# Fitting a minibinder to a Paracoccus META domain

A glutamine sits on a loop of this target, a META domain-containing protein from Paracoccus, beside strands that mix greasy and charged side chains. Our starting design, an 80-residue minibinder, reaches that glutamine with both its first and third helices. Every structure and binding effect described here is computed, and none has been measured.

The target sequence: MIRPAAIAATALLGLAACEPAATANATVEGNVPLESYYMVGIGQDAAPERNMAIRFTENQIIGSGPCNSFTATNAATLPAIQVSSFVPTAAPCNESALEQRFFNAMRQATSADYSGGVLLVKGPTYMQFEPGRPL

The starting binder: GPSYSELFKLVRELVKALNKGDEEKVEEISAEIAKKFGPIIFSSERMNELIKDFLEGMGVEDPEELMRYLKELKKRYENQ

Predicted complex (target, then binder):
């Protein structure tokens, strides 16, 4: 008939609400979570295959398509985007038109706008993303 | 509940229908947006502005007119 664990657990629950792993991985810059996003649309076209994605770090945008990937340097501070370096891979790609549009749109991106689980990457071509990993 | 990703998917389809002049499809998609997402769009200034920016980015001539139309449809479904 001992209940000392309830008191100790209560104190630790306060600290556990700030779970270090979630806090360490849940970085936000300019209201944009620094996590992975998969594309659901580009311009007026759907991207239904969940095979084009980006991830933000403090100063980089790392992207992947069905064939190739890229690393871009963002010279601005989120939510502003100014791509100063764009380094793609060059794998052969049979269905490359949408990936090329994606990469070109990312080169020209000017801002990110995140609200309600939707990321809108703005520029001459608008792209829509959702949080999550590509397939 | 309905997701914001579904909302933006429907907005893309609405713009495609507008560009094709497919009035029946425009009415169908607009009704679905207003019914499913009307409260979300029009109770949040941030979401309202994000949709207008999205419409502008897709080349819609008058995003405000389209938003007014959706708002009137929303009122219709709230009264039903």
């Amino acid at each position: 008939m001992i209940r000392p664990a309830a008191i100790a657990a209560t104190a630790l629950l306060g600290l556990a609400a700030c779970e270090p792993a979630a806090t360490a991985n849940a970085t936000v810059e300019g209201n944009v979570p620094l996590e992975s996003y998969y594309m659901v649309g580009i311009g007026q076209d759907a991207a239904p295959e969940r095979n084009m994605a980006i991830r933000f770090t403090e100063n980089q945008i790392i992207g992947s398509g069905p064939c190739n990937s890229f690393t871009a340097t963002n010279a601005a501070t989120l939510p502003a985007i100014q791509v100063s370096s764009f380094v793609p891979t060059a794998a052969p790609c049979n269905e490359s038109a949408l990936e090329q549009r994606f990469f070109n749109a990312m080169r020209q991106a000017t801002s990110a706008d995140y609200s309600g689980g939707v990321l809108l990457v703005k520029g001459p071509t608008y792209m829509q993303f959702e949080p999550g990993r590509p397939l | 509940g309905p997701s914001y990703s579904e909302l933006f998917k429907l907005v893309r389809e609405l713009v495609k229908a507008l560009n094709k002049g497919d009035e029946e499809k425009v009415e169908e998609i607009s009704a679905e947006i207003a019914k499913k997402f009307g409260p979300i769009i029009f109770s949040s200034e941030r979401m309202n502005e994000l949709i207008k920016d999205f419409l502008e980015g897709m080349g819609v001539e008058d995003p405000e007119e389209l938003m007014r139309y959706l708002k009137e449809l929303k009122k219709r479904y709230e009264n039903q």

In the starting model, helix 1 runs from the target's Gly116 and Val118 to that glutamine, Gln44. Helix 3 covers the target's Asp113, Leu120 and Lys122 before also arriving at Gln44. Each trial alters the incumbent, the best design so far, and is judged against it.

1. The binder's Arg12, on helix 1, hydrogen-bonds to the target's Val40 backbone and to Gln128, and rests against Gln44. Would changing Arg12 to Val make the binder better? Probably not; predicted binding is worse. The variant has no reliable docked position. Valine is short and its side chain cannot hydrogen-bond, so it presumably leaves those polar partners unserved.

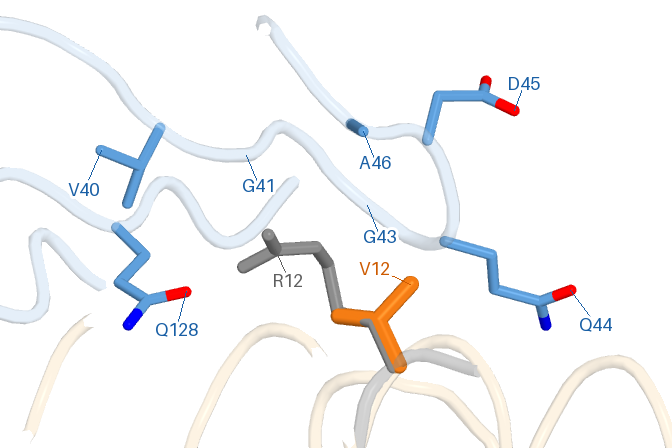
Arg12 to Val, overlaid on the incumbent's pose near the target's Val40, Gln44 and Gln128, with the old side chain gray, the new one orange and target residues blue. These views use one predicted model apiece and draw its polar contacts as dashes; a bond that most other predictions lack is treated as absent in the text.

2. One turn earlier, the binder's Phe8 lies against the target's Val118 and Gln128. Is the Phe8 to Ile variant worth pursuing for binding? No, it is predicted to bind worse, and its placement is uncertain. Isoleucine is still greasy, but it may lack the reach and broad face of the ring.

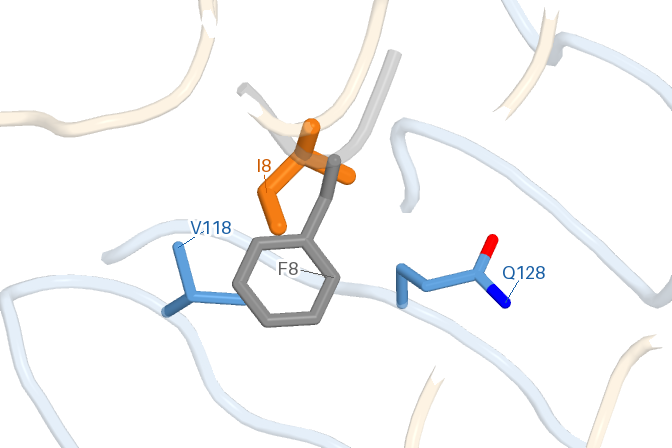
Phe8 to Ile, with the target's Val118 and Gln128.

3. That same ring over Val118 and Gln128 can be traded for something small and polar. Is binding lost with Phe8 to Ser? Yes, modelled binding declines. No convincing complex emerges, plausibly because serine leaves most of the ring's space empty.

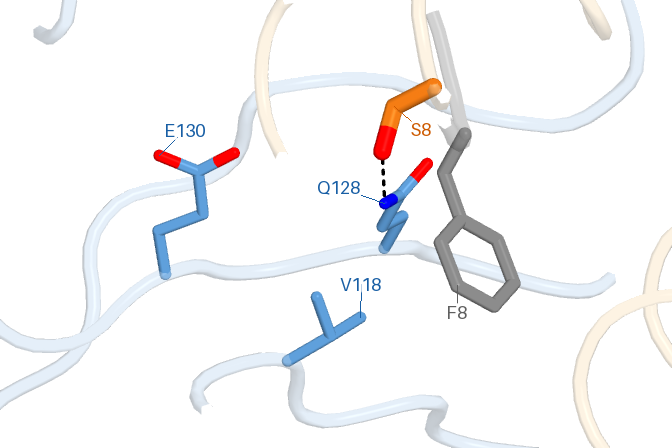
Phe8 to Ser, with the target's Val118, Gln128 and Glu130.

4. On helix 3, the binder's Leu50 touches the target's Asp113 and Leu120. Would you expect Leu50 to Tyr to destabilise the complex? Yes, it is likely destabilised. With no trustworthy pose to inspect, we can only suspect that a rigid ring fits this spot poorly.

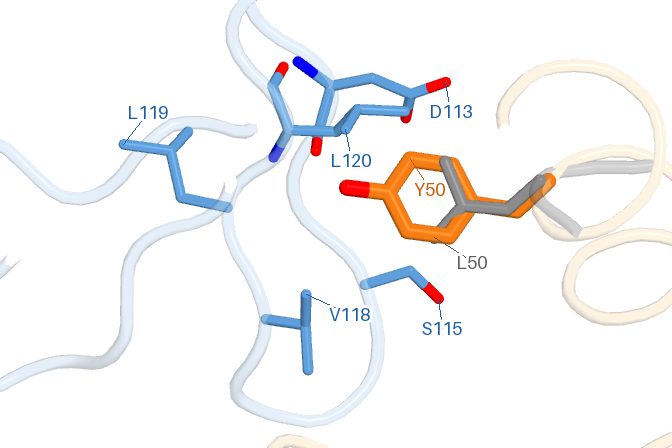
Leu50 to Tyr, overlaid on the incumbent's pose near the target's Asp113, Ser115 and Leu120.

5. The binder's Phe8 covers Val118 and Gln128, while its Leu50 meets Asp113 and Leu120. Would Phe8 to Asp together with Leu50 to Arg make the binder better? Probably not; the pair looks worse in the prediction and has no settled pose. A carboxylate beside the greasy Val118 could be costly, but this trial cannot divide the blame between the substitutions.

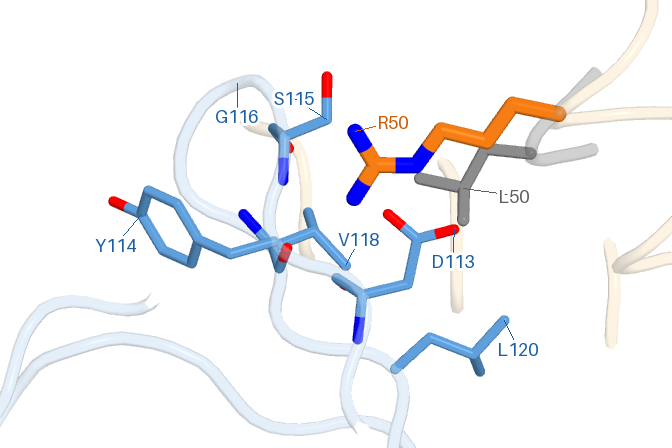
Leu50 to Arg, overlaid on the incumbent's pose near the target's Asp113, Ser115, Val118 and Leu120.

6. Leu50, against the target's Asp113 and Leu120, can also be swapped for its isomer. Is Leu50 to Ile worth pursuing for binding? No, computed binding is worse, and the docking is doubtful. Isoleucine branches nearer the backbone, which may suit the helix less well or change what the side chain can reach.

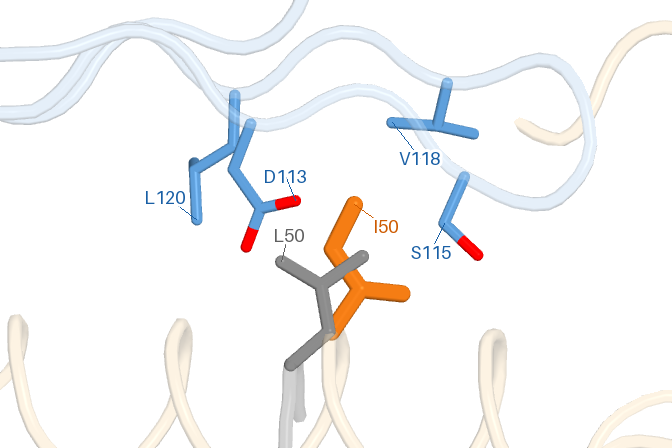
Leu50 to Ile, with the target's Asp113, Ser115, Val118 and Leu120.

7. At the end of helix 3, the binder's Met58 nestles against the target's Gly43 and Gln44, with a backbone hydrogen bond to the latter. Is binding lost with Met58 to Phe? Yes, it is predicted to decline. The binder cannot be placed with confidence, perhaps because a broad ring is too bulky so close to the loop.

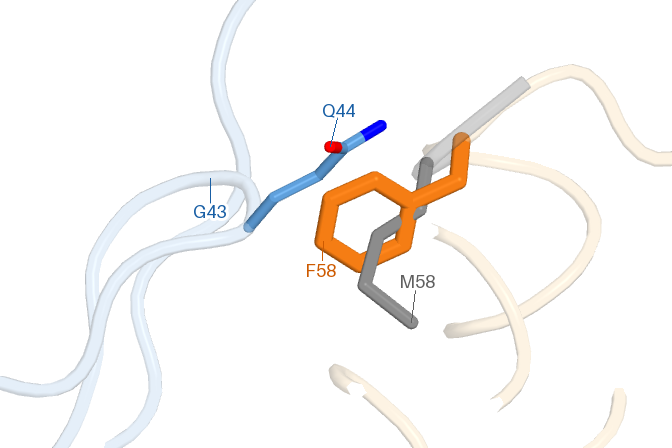
Met58 to Phe, with the target's Gly43 and Gln44.

8. Back on helix 1, Phe8 still sits over the target's Val118 and Gln128. Would you expect Phe8 to Met to destabilise the complex? Yes, it likely does, and the pose is again unreliable. Since even a long, flexible hydrophobe falls short, the ring's flat shape seems to matter as well as its greasiness.

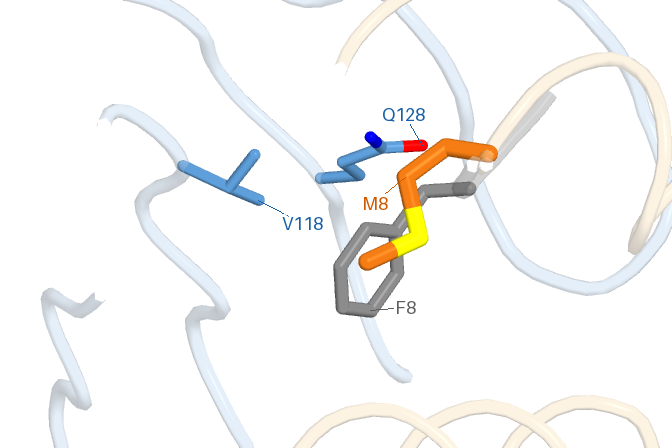
Phe8 to Met, with the target's Val118 and Gln128.

9. On helix 3, the binder's Arg46 grazes the target's Tyr114 and Ser115, and its Gly57 just brushes Tyr126. Would Arg46 to Val plus Gly57 to Gln make the binder better? Probably not; predicted binding is worse, with no dependable pose. Such faint contacts don't explain the result, and either substitution could be responsible.

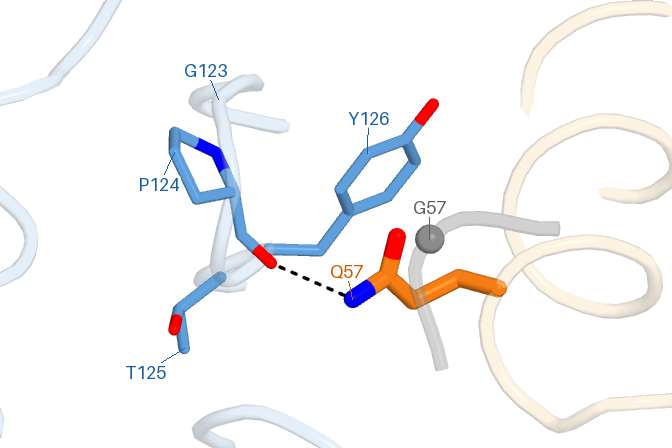
Gly57 to Gln, with the target's Gly123, Pro124, Thr125 and Tyr126.

10. The binder's Asp53, also on helix 3, forms a salt bridge with the target's Lys122 but lies near the like-charged Asp113. Is Asp53 to Thr worth pursuing for binding? No, it is expected to bind worse, and how it docks is unclear. Losing the attraction to Lys122 may cost more than relieving the repulsion saves.

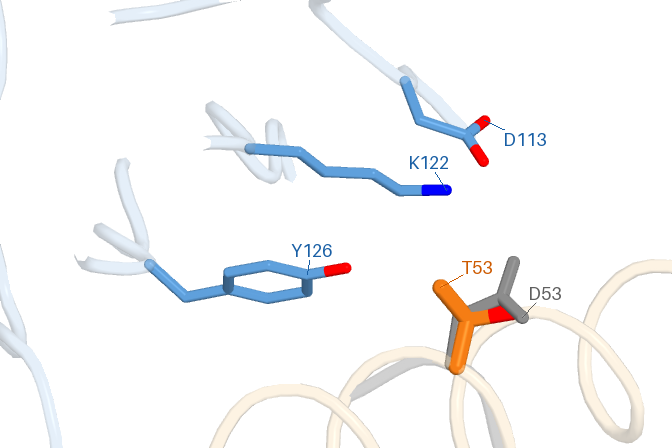
Asp53 to Thr, overlaid on the incumbent's pose near the target's Asp113, Lys122 and Tyr126.

11. The binder's Lys20, on helix 1, has no lasting contact with the target. Is binding lost with Lys20 to Glu? No, the prediction shows a large gain, and this variant becomes the incumbent. Glu20 makes no regular contact either, but the interface shifts. Phe8 now reaches the target's Leu120, while Asp53 hydrogen-bonds to Tyr126 and is no longer close to Asp113. Tyr4 loses touch with Val118, and Leu50 with Asp113. The charge reversal may act indirectly, though the contacts don't reveal how.

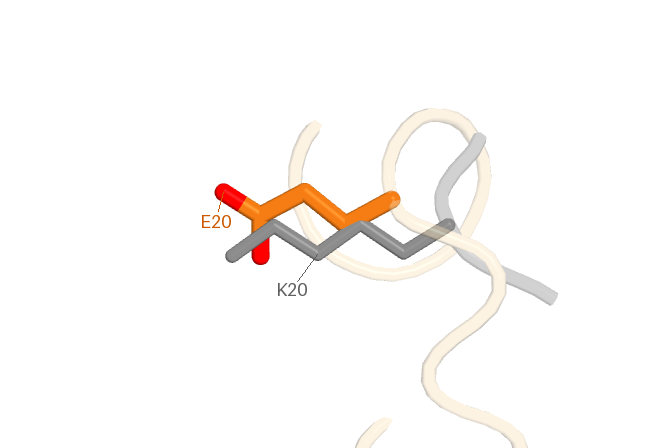
Lys20 to Glu, with no target residue near enough to draw.

12. Near the start of helix 1, the binder's Tyr4 leans on the target's Ser115 and Gly116. Would you expect Tyr4 to Phe to destabilise the complex? Yes, it is likely destabilised. Phe4 keeps only the Gly116 contact. Elsewhere the binder's Ser5 settles against Glu130, and its Arg46 meets Ser115 and hydrogen-bonds to the Tyr114 backbone, evidently without compensating. The missing hydroxyl suggests that this edge of the site prefers a polar tip.

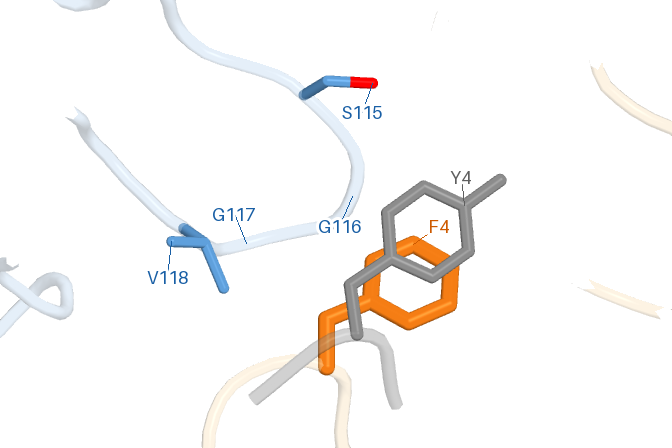
Tyr4 to Phe, with the target's Ser115, Gly116, Gly117 and Val118.

13. In the incumbent, the binder's Met58 rests on the target's Gly43. Would Met58 to Leu make the binder better? Probably, yes, and by a large predicted margin, so Leu58 joins Glu20 in the new incumbent. Leucine touches the same glycine, so the contacts alone don't account for the gain. Less floppy than methionine and smaller than phenylalanine, it may simply fit the loop more snugly.

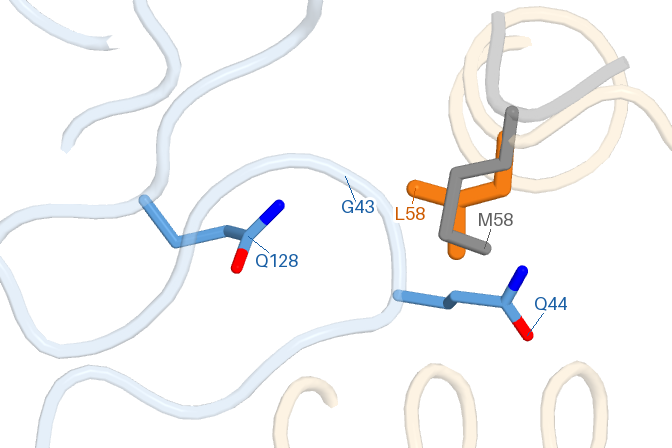
Met58 to Leu, with the target's Gly43, Gln44 and Gln128.

14. The binder's Tyr4 still touches Ser115 and Gly116, now with a hydrogen bond between its backbone and that of Gly116. Is Tyr4 to Ile worth pursuing for binding? No, modelled binding is worse. Ile4 contacts Gly116 and Val118 but gives up Ser115 and the backbone bond. As with phenylalanine, a wholly nonpolar side chain seems a poor partner for the serine.

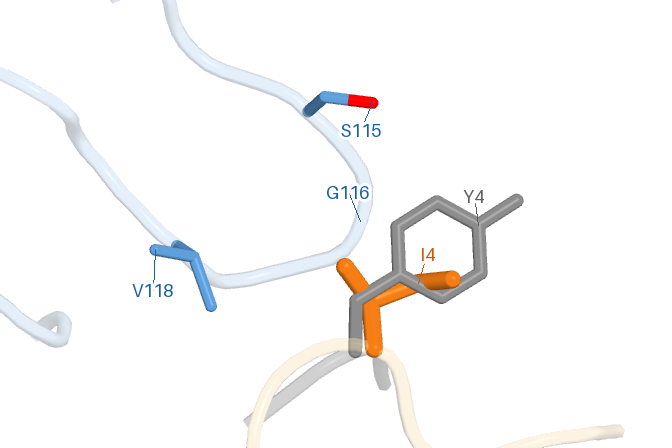
Tyr4 to Ile, with the target's Ser115, Gly116 and Val118.

15. The incumbent keeps Tyr4, along with its Ser115 contact and backbone bond to Gly116. Is binding lost with Tyr4 to Gln? No, it is predicted to stay about the same, and the incumbent stands. Gln4 hydrogen-bonds to the target's Ser115 and still touches Gly116, while the binder's Val15 gains contact with Gln44. Engaging Ser115 may matter more here than having a ring.

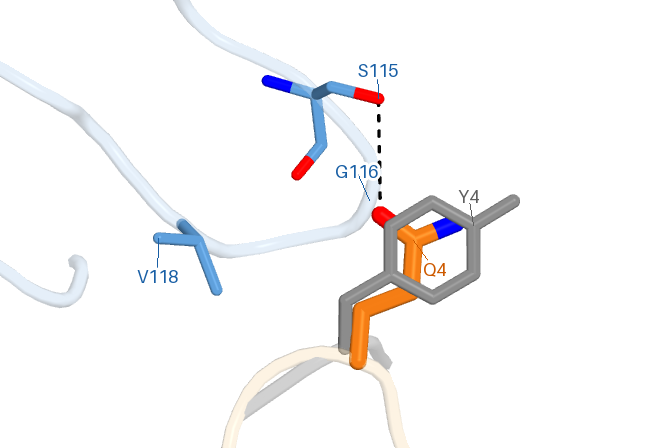
Tyr4 to Gln, with the target's Ser115, Gly116 and Val118.

16. On helix 3, the binder's Leu50 now only skims the target's Asp113, Ser115 and Leu120, and its Leu55 has no consistent target contact. Would you expect Leu50 to Arg with Leu55 to Met to destabilise the complex? No, it is likely stabilised, and both substitutions are kept. Arg50 forms a salt bridge with Asp113, lies against Ser115, and hydrogen-bonds to the backbones of Asp113, Ser115 and Val118. Met55 stays off the interface. Elsewhere, the binder's Ser5 gains contact with Glu130 and its Val15 and Asn19 with Gln44, while Arg12 leaves Gly43. Arginine's network is the tempting explanation, but neither substitution is tested alone. Its poorer showing in trial 5 came alongside Asp8 and on a different incumbent.

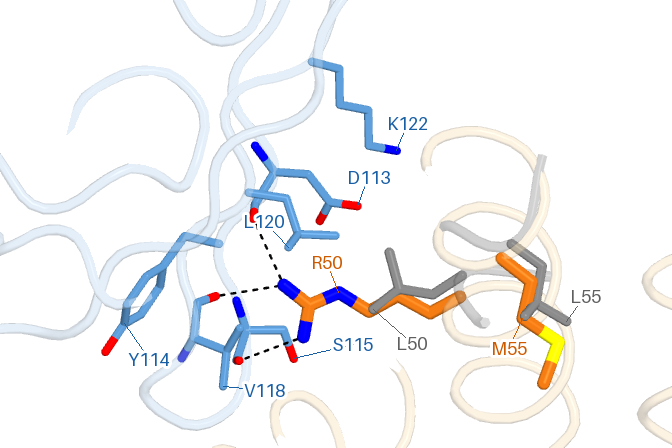
Leu50 to Arg and Leu55 to Met, with the target's Asp113, Ser115, Val118 and Leu120.

The best design overall carries Lys20 to Glu, Leu50 to Arg, Leu55 to Met and Met58 to Leu. It is predicted to bind far better than the start, with a confidently modelled interface.

Its sequence: GPSYSELFKLVRELVKALNEGDEEKVEEISAEIAKKFGPIIFSSERMNERIKDFMEGLGVEDPEELMRYLKELKKRYENQ

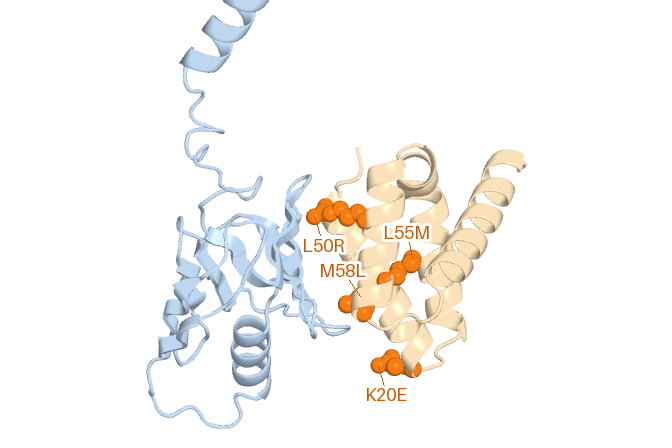
The final complex, with the target pale blue, the binder pale orange and the side chains that differ from the start as orange spheres.

So what does this target want? On helix 1, the predictions favor an aromatic ring at binder position 8, over the target's Val118 and Leu120, and a long hydrogen-bond donor at 12, reaching Val40 and Gln128. Position 4 does best with a polar tip, tyrosine or glutamine. The binder's Val15, Lys16 and Asn19 surround Gln44, and Lys16 pairs with Asp45, though these positions go untested. Glutamate is favored at 20, away from the interface, for reasons that remain unclear.

On helix 3, the predictions favor an acid at 53 facing the target's Lys122 and Tyr126, and a compact leucine at 58 against Gly43, with the untested Phe54 covering Leu120. Arginine at 50 appears to suit Asp113 and the nearby backbone, at least alongside Met55. They argue against removing the ring at 8, shortening 12 to valine, neutralising 53 with threonine, or placing a purely nonpolar residue at 4, tyrosine or isoleucine at 50, or a bulky ring at 58.